# Designing a nanobody against a phage tail assembly chaperone

The target is the phage tail assembly chaperone protein (E, or 41 or 14) from Rhodobacterales.

Target sequence: MDLPITISLKRPITVDGKTIDSLTFDEPTIGAQIDYAELEDELGLAEMRHALANAGASDTGPDGIPASVSMRVTQFWIEALAGLPKGAARGIKASDQMAVNTAVDAVLSVQAAGSDEAPEVGNESPAL

Starting nanobody, numbered sequentially along the chain: QVQLVESGGGSVQAGGSLRLSCAASGRTGDLISSAWFRQAPGKERENVAVILWFLGRTYYAESVKGRFTISRDNAKNTVYLQMNSLKPEDTAVYYCAASSDYDLMLTRETGYDYWGQGTQVTVSS

Structure prediction before any mutation:
Amino acid sequence: MDLPITISLKRPITVDGKTIDSLTFDEPTIGAQIDYAELEDELGLAEMRHALANAGASDTGPDGIPASVSMRVTQFWIEALAGLPKGAARGIKASDQMAVNTAVDAVLSVQAAGSDEAPEVGNESPAL
Amino acid sequence: QVQLVESGGGSVQAGGSLRLSCAASGRTGDLISSAWFRQAPGKERENVAVILWFLGRTYYAESVKGRFTISRDNAKNTVYLQMNSLKPEDTAVYYCAASSDYDLMLTRETGYDYWGQGTQVTVSS
Repeated sequence: MDLPITISLKRPITVDGKTIDSLTFDEPTIGAQIDYAELEDELGLAEMRHALANAGASDTGPDGIPASVSMRVTQFWIEALAGLPKGAARGIKASDQMAVNTAVDAVLSVQAAGSDEAPEVGNESPAL
Repeated sequence: QVQLVESGGGSVQAGGSLRLSCAASGRTGDLISSAWFRQAPGKERENVAVILWFLGRTYYAESVKGRFTISRDNAKNTVYLQMNSLKPEDTAVYYCAASSDYDLMLTRETGYDYWGQGTQVTVSS
């Protein structure tokens, strides 16, 4: 997979008074990794994952991570990987969500793998 | 280079539940998305659900929302489809699919590079 990944938006958004009709996602910076660790602390996400693992529950099922928490994590990575200001991803329209989320997931999956093996989710990944 | 093996299909009465599994093996580290598709007799294959491997975001066909749940266990490289409140119209061959290439066509067959052989689900009245 070749980075960066560029997505054309079906519905352009406005960021700081400028129209944005595409987003380009590149590998996370060390700063983004630090900021993500701070977000995890704020959300109590590590504790949620630990409790779910102890209960044998999936992160993605109806009893998993609350949607509001999952969406904040997704918003963070959209902004961090595309170089957008905080909050800008909130303007992305529903018709673009799948394409944007797929591109972010692809970038983060490459960073987590480091090899041909599947990534280990929940312990090492800055995203989820 | 990825192999997908479905299991868990079978026969069940309407209102019942089944859980399908799709185990992935081979070069799975590049997987971006997985999905379930189904094909009823005489119909085209249709998307049922999609899951992104890293973020865990899920998407569902309207006909299964609230009844089916896609989930994953990345430690086992396995994707599940929990099917509740089954109806006779859910009768189909269910296929697991996965993609390692970035693609915007996650609800279309052409968005997936790897396919399982399918497992039959039969829901009787």

Every structure and binding outcome here is computed, and none has been measured.

## CDR2 and its neighbouring loops

Does Tyr59Glu cost us any binding? Yes, predicted binding falls. In CDR2, Tyr59 rests against the target's Met98 and hydrogen-bonds to its Asn101, while the mutant has no reliable docked position. A shorter, charged side chain probably cannot replace both the ring and its hydroxyl. The starting design remains our baseline.

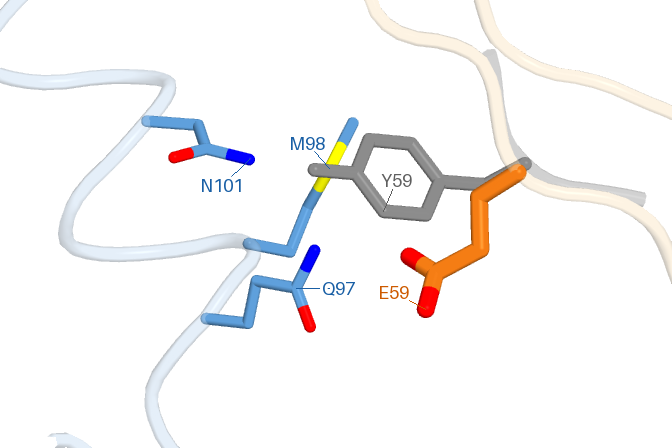
Tyr59Glu beside target Gln97, Met98 and Asn101, with the old side chain gray, the new one orange and target residues blue. Each close-up shows one of several predicted models, with close polar atoms joined by dashes; only those that persist from model to model count as bonds in the text.

Does the design with Phe54Ile and Leu104Pro gain or lose affinity? It gains predicted affinity and becomes the baseline. In CDR2, Ile54 keeps the backbone hydrogen bond to target Asp105 and the packing on Leu108 and Ser109, but no longer reaches Ala112. In CDR3, Pro104 keeps target Ala99 and gives up Ile7.

The binder's Leu55 newly meets target Trp77 and Leu108, and its Arg57 meets Thr74. Smaller side chains may let CDR2 settle closer, though neither mutation is tested alone.

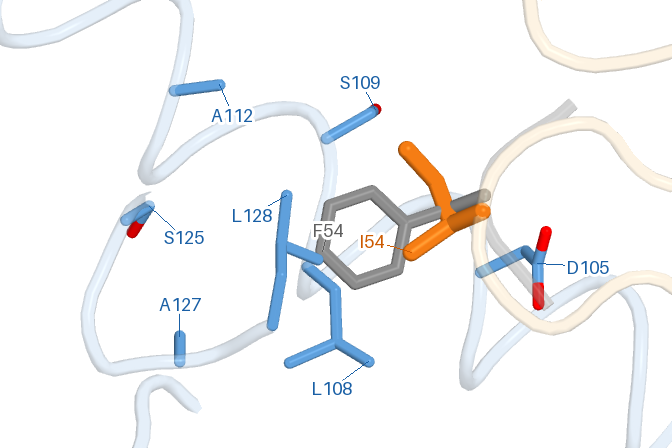
Phe54Ile near target Asp105, Leu108, Ser109 and Ala112.

Are Ile32Gly and Ile54Phe likely to make the binder stickier? No, it is predicted to be far less sticky, with no convincing pose. Glycine removes the CDR1 side chain that touches target Met1 and Ala106, and may loosen the loop. The starting design docks with Phe54, which casts suspicion on the glycine without proving it responsible.

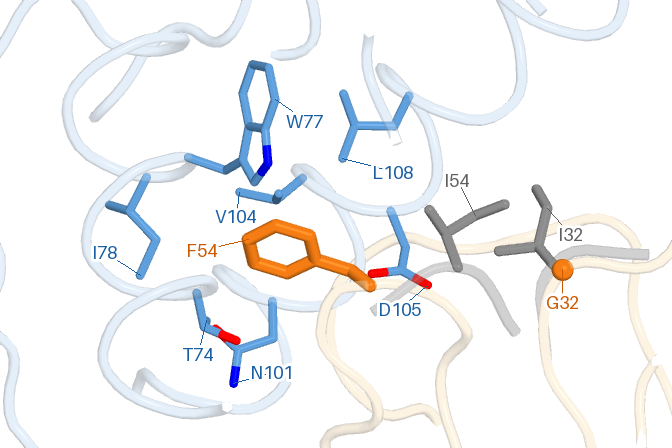
The Ile54Phe and Ile32Gly design laid onto the baseline pose, near target Trp77, Asp105 and Leu108.

Should we consider Leu52Tyr a downgrade? Yes, a large predicted downgrade. Leu52 in CDR2 lies against Asn101 and Asp105 on a target helix, and with tyrosine the model cannot place the binder confidently. The site probably has too little room for an aromatic ring.

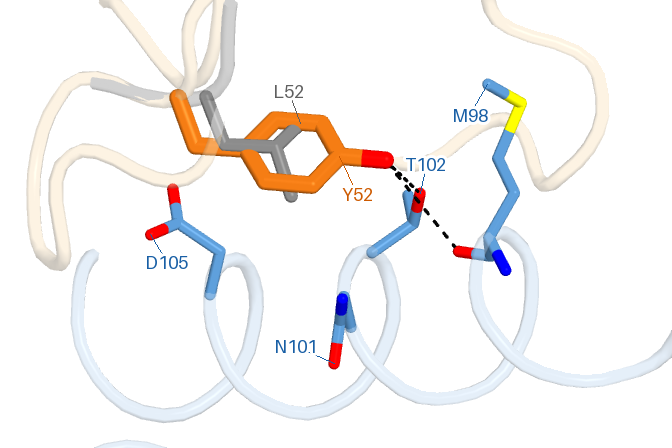
Leu52Tyr beside target Met98, Asn101, Thr102 and Asp105.

Can we order Tyr59Val, Ser100Gly and Tyr102Phe together without worrying about binding? No, predicted binding drops sharply and no dependable pose emerges. Valine cannot make Tyr59's hydrogen bonds to target Asn101 and the Gln97 backbone. In CDR3, Ser100 only grazes target Met1, while Tyr102 covers Met1, Ile5, Thr102, Ala103 and Ala106. Losing Tyr59 is a plausible cause, but the three effects cannot be separated.

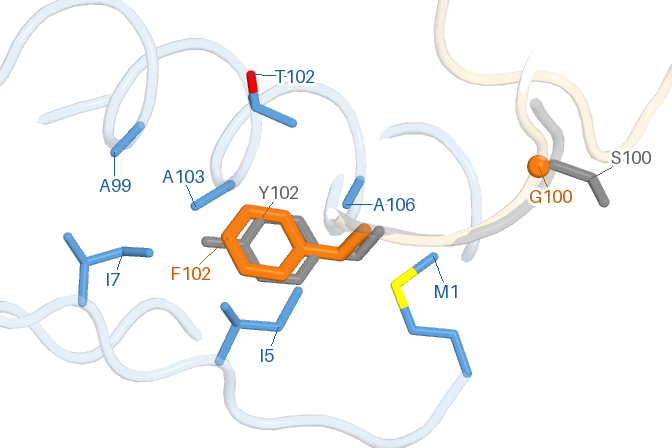
Tyr102Phe and Ser100Gly near target Met1, Ile5, Thr102 and Ala106.

How does Tyr59Glu compare with the present baseline? It falls short in predicted affinity here too. This time it docks: Glu59 still touches target Met98 but loses the hydrogen bonds to Gln97 and Asn101.

The rest of CDR2 shifts. Leu52 gains target Met98 and Thr102, Leu55 trades Trp77 and Leu108 for Asn101, and Arg57 leaves Thr74. Tyrosine's reach and hydrogen bonding seem to help position the loop.

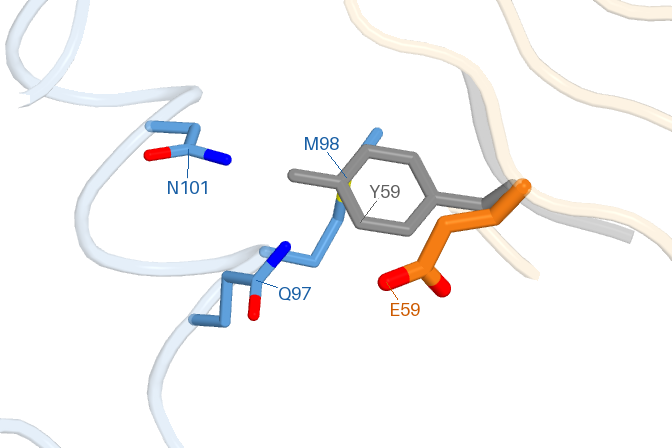
Tyr59Glu beside target Gln97, Met98 and Asn101.

## Where CDR2 and CDR3 meet the target helices

Do Leu55Trp and Leu106Tyr cost us binding? Yes, the predicted loss is large, and the binder's placement becomes uncertain. Leu55 sits among target Trp77, Asp105 and Leu108, and CDR3's Leu106 lies on Met98 and Thr102. Either larger ring could crowd the helical surface.

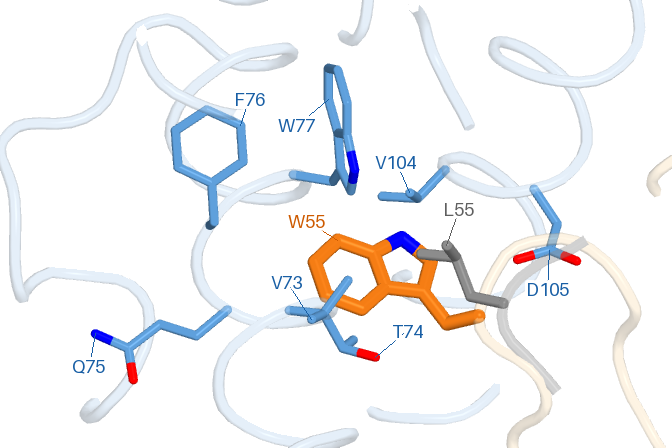
Leu55Trp laid onto the baseline pose, near target Thr74, Trp77, Val104 and Asp105.

Does Ser99Asn gain or lose affinity? It gains predicted affinity, so we carry it forward. Neither residue at this CDR3 position touches the target consistently. Elsewhere, the binder's Leu52 gains target Thr102, Leu55 moves from Trp77 and Leu108 to Asn101 and Val104, and Arg57 leaves Asn101. An effect on loop shape is possible, but the contacts do not explain the gain.

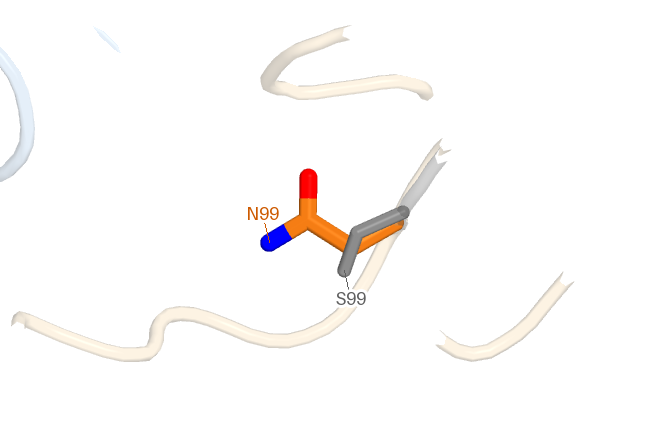
Ser99Asn, with no target residue close enough to be drawn.

Are Thr28Tyr, Leu55Asp and Tyr59Ala likely to make the binder stickier? No, the model finds it much less sticky and offers no trustworthy pose. Thr28 in CDR1 has no lasting target contact. Asp55 would replace leucine's packing on target Thr74 and Val104 with a negative charge beside the acidic Asp105. Ala59 removes the side chain that meets target Met98 and Asn101. Either CDR2 mutation could account for the loss.

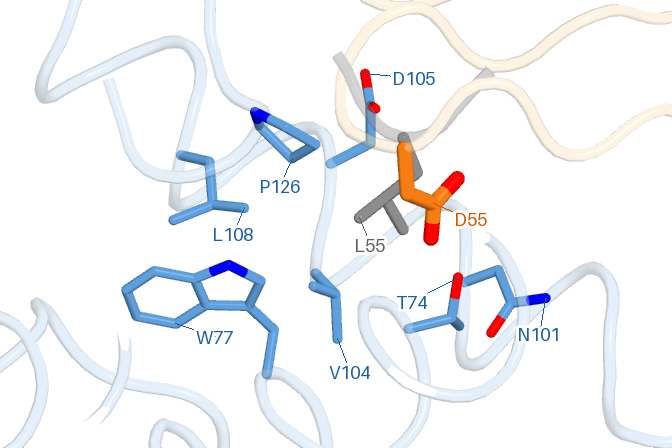
Leu55Asp laid onto the baseline pose, near target Thr74, Asn101, Val104 and Asp105.

Is Trp53Arg a downgrade? No, it is a predicted upgrade and our new baseline. Trp53 in CDR2 only brushes target Asp105, whereas Arg53 forms a backbone hydrogen bond to it. The binder's Val50 also gains target Met98, while its Arg72 loses Thr60. The added hydrogen bond probably helps. Positive charge may also suit this acidic spot, although no salt bridge is modelled.

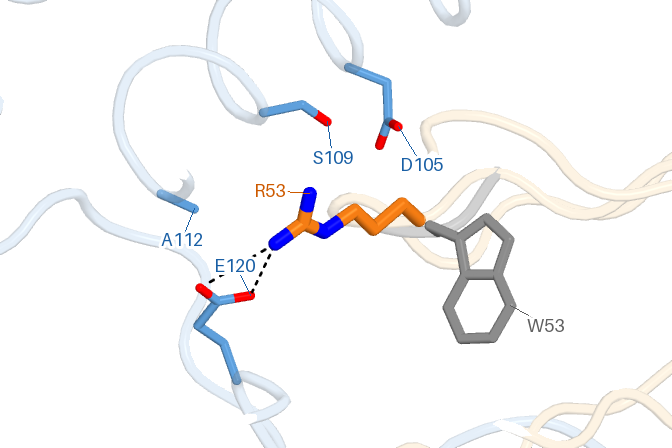
Trp53Arg near target Asp105, Ser109, Ala112 and Glu120.

Can we order Ile54Tyr, Arg57Tyr and Asp103Pro without fear of losing binding? No, binding is expected to drop steeply. Tyr54 keeps the backbone bond to target Asp105 but packs only on Leu108. Tyr57 exchanges arginine's hydrogen bond to target Ser70 and contact with Met71 for packing on Thr74 and Asn101. In CDR3, Pro103 loses a faint contact with target Thr102.

The binder's Val50 also leaves target Met98, and its Leu55 leaves Asn101. The rings may unseat CDR2, but the proline could contribute too.

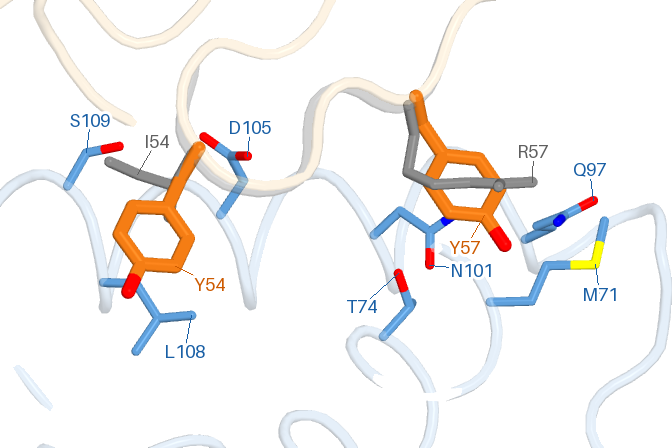
Ile54Tyr and Arg57Tyr near target Met71, Thr74, Asn101, Asp105 and Leu108.

## Side-chain shape across the three loops

How does the design with Ile32Leu, Tyr102Phe and Leu106Pro compare with the baseline? It outperforms it in predicted affinity, and all three mutations are kept. Leu32 holds target Ala106 but drops Ser109. Phe102 retains tyrosine's contacts and adds target Ile7, while Pro106 touches Met98 as well as Thr102. The binder's Pro104 regains target Ala99, and its Val50 leaves Met98.

Shedding a hydroxyl may suit this greasy patch, and proline may steady CDR3, though we cannot divide the credit. Phe102 is evidently tolerated, despite its presence in an earlier losing design.

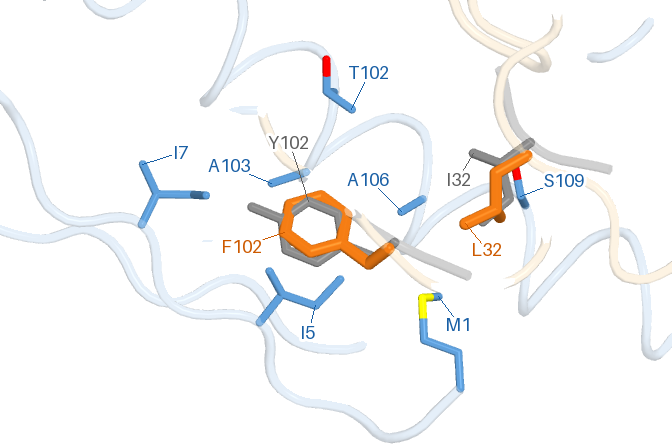
Tyr102Phe and Ile32Leu near target Met1, Ile5, Ile7, Ala106 and Ser109.

Does Leu55Ile cost us any binding? No, predicted binding holds about level, and the baseline keeps leucine. Ile55 retains packing on target Asn101 and Asp105 and the backbone bond to Asp105. It loses Thr74 and Val104, and the binder's Arg57 loses its bond to target Ser70. Those contacts appear dispensable when a similarly sized aliphatic residue stays in place.

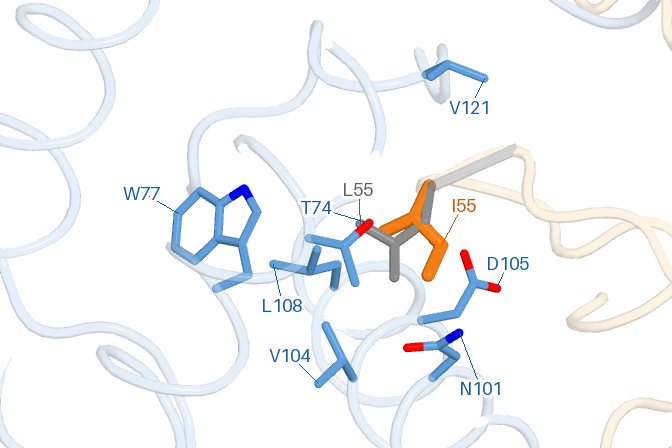
Leu55Ile near target Thr74, Asn101, Val104 and Asp105.

Does Pro106Asn gain or lose affinity? It loses predicted affinity. Asn106 keeps the packing on target Met98 and Thr102 and even adds a hydrogen bond to Thr102, so the contacts alone do not explain the result. Burying a polar amide or freeing the backbone may cost more than the new bond returns.

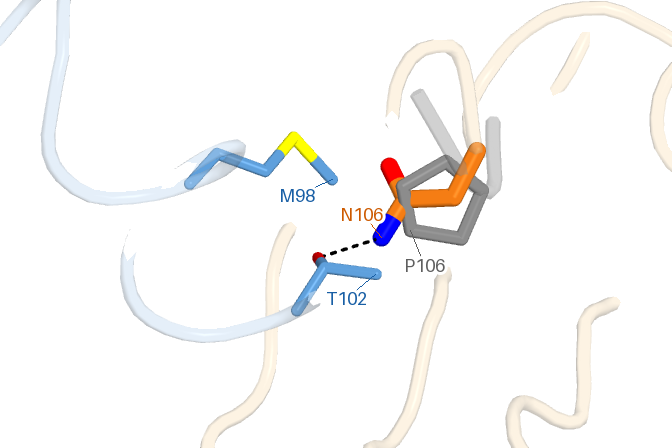
Pro106Asn beside target Met98 and Thr102.

Are Leu31Thr, Leu32Val and Leu55Phe likely to make the binder stickier? No, the prediction is far less sticky. The CDR1 contacts change little: Thr31 still skims target Ser109, and Val32 still meets Ala106. Phe55 keeps its backbone bond and the contact with target Val104, but trades packing on Thr74, Asn101 and Asp105 for Val73, Trp77 and Leu108.

The binder's Arg57 gains a hydrogen bond to target Thr74, while its Phe102 loses Met1. The ring may shift the binder unfavorably, although the CDR1 mutations cannot be cleared.

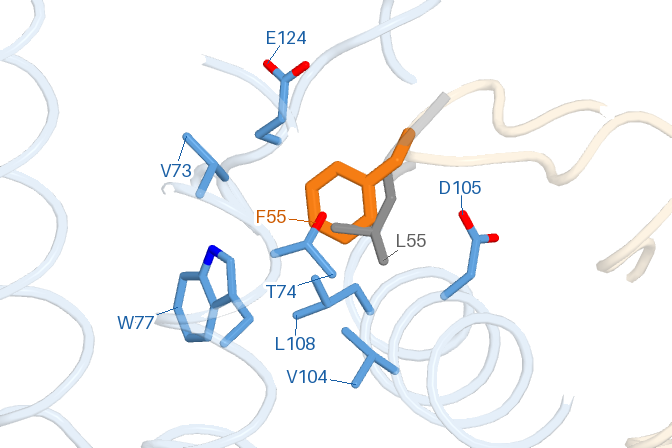
Leu55Phe near target Val73, Trp77, Val104 and Leu108.

Should we count Phe102Ile as a downgrade? Yes, it is a predicted downgrade. Ile102 keeps target Met1, Ile5, Thr102, Ala103 and Ala106 but no longer reaches Ile7. A broad ring probably fills the space between the target's strand and helix better than a short, branched side chain.

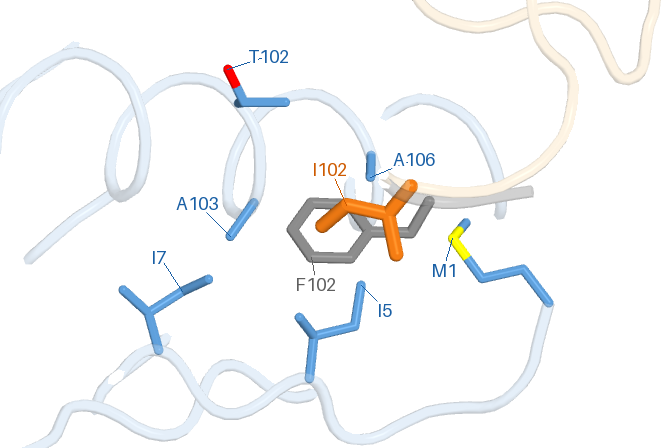
Phe102Ile among target Met1, Ile5, Ile7, Thr102, Ala103 and Ala106.

Can we order Leu52Asp without worrying about binding? No, predicted binding falls heavily, and the complex has no reliable pose. Leu52 packs on target Asn101, Thr102 and Asp105, so aspartate would likely bury a negative charge beside another. Together with the tyrosine result, this suggests that the site selects for both size and nonpolar character.

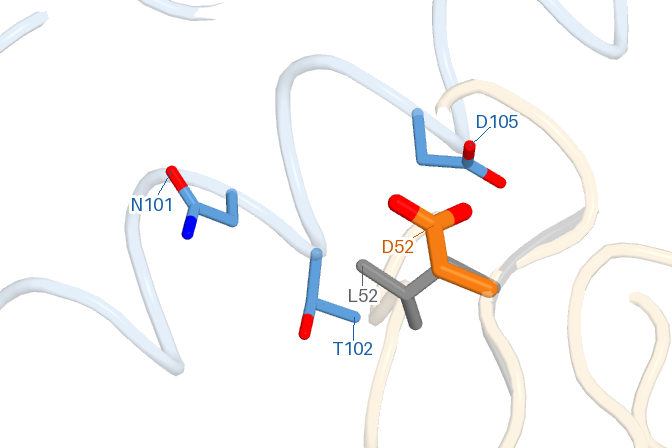
Leu52Asp laid onto the baseline pose, beside target Asn101, Thr102 and Asp105.

## What this target wants from a binder

The best design carries Ile32Leu, Trp53Arg, Phe54Ile, Ser99Asn, Tyr102Phe, Leu104Pro and Leu106Pro. It is predicted to bind far better than the start, with a confidently modelled interface.

Final sequence: QVQLVESGGGSVQAGGSLRLSCAASGRTGDLLSSAWFRQAPGKERENVAVILRILGRTYYAESVKGRFTISRDNAKNTVYLQMNSLKPEDTAVYYCAANSDFDPMPTRETGYDYWGQGTQVTVSS

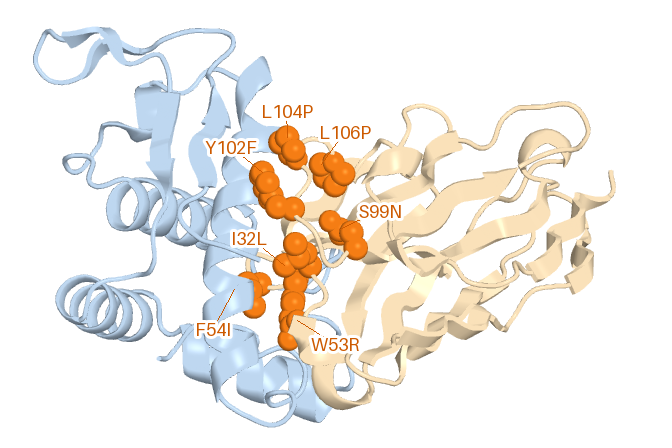
The final complex, with the target pale blue, the binder pale orange and side chains that differ from the start as orange spheres.

The predictions favor a binder that follows the target helix from Met98 to Ser109. In CDR2, Arg53, Ile54 and Leu55 make backbone hydrogen bonds to target Asp105. Medium-sized aliphatic side chains do best around it: leucine at 52, isoleucine at 54, and leucine or isoleucine at 55. Tyr59 supplies a ring for target Met98 and a hydrogen bond to Asn101.

In CDR3, the predictions favor an aromatic residue at 102, with phenylalanine reaching target Ile5 and Ile7. They prefer proline to asparagine at 106, and Asn99 helps without direct contact. Pro104 and CDR1's Leu32 cover target Ala99 and Ala106 respectively, though each arrives only alongside other mutations.

The predictions argue against a large ring or an acid at binder position 52, and against replacing Tyr59. Rings at 54 and 55, aspartate at 55 and glycine at 32 also look risky, on evidence from combined mutations only. An added hydrogen bond does not by itself secure a better predicted fit.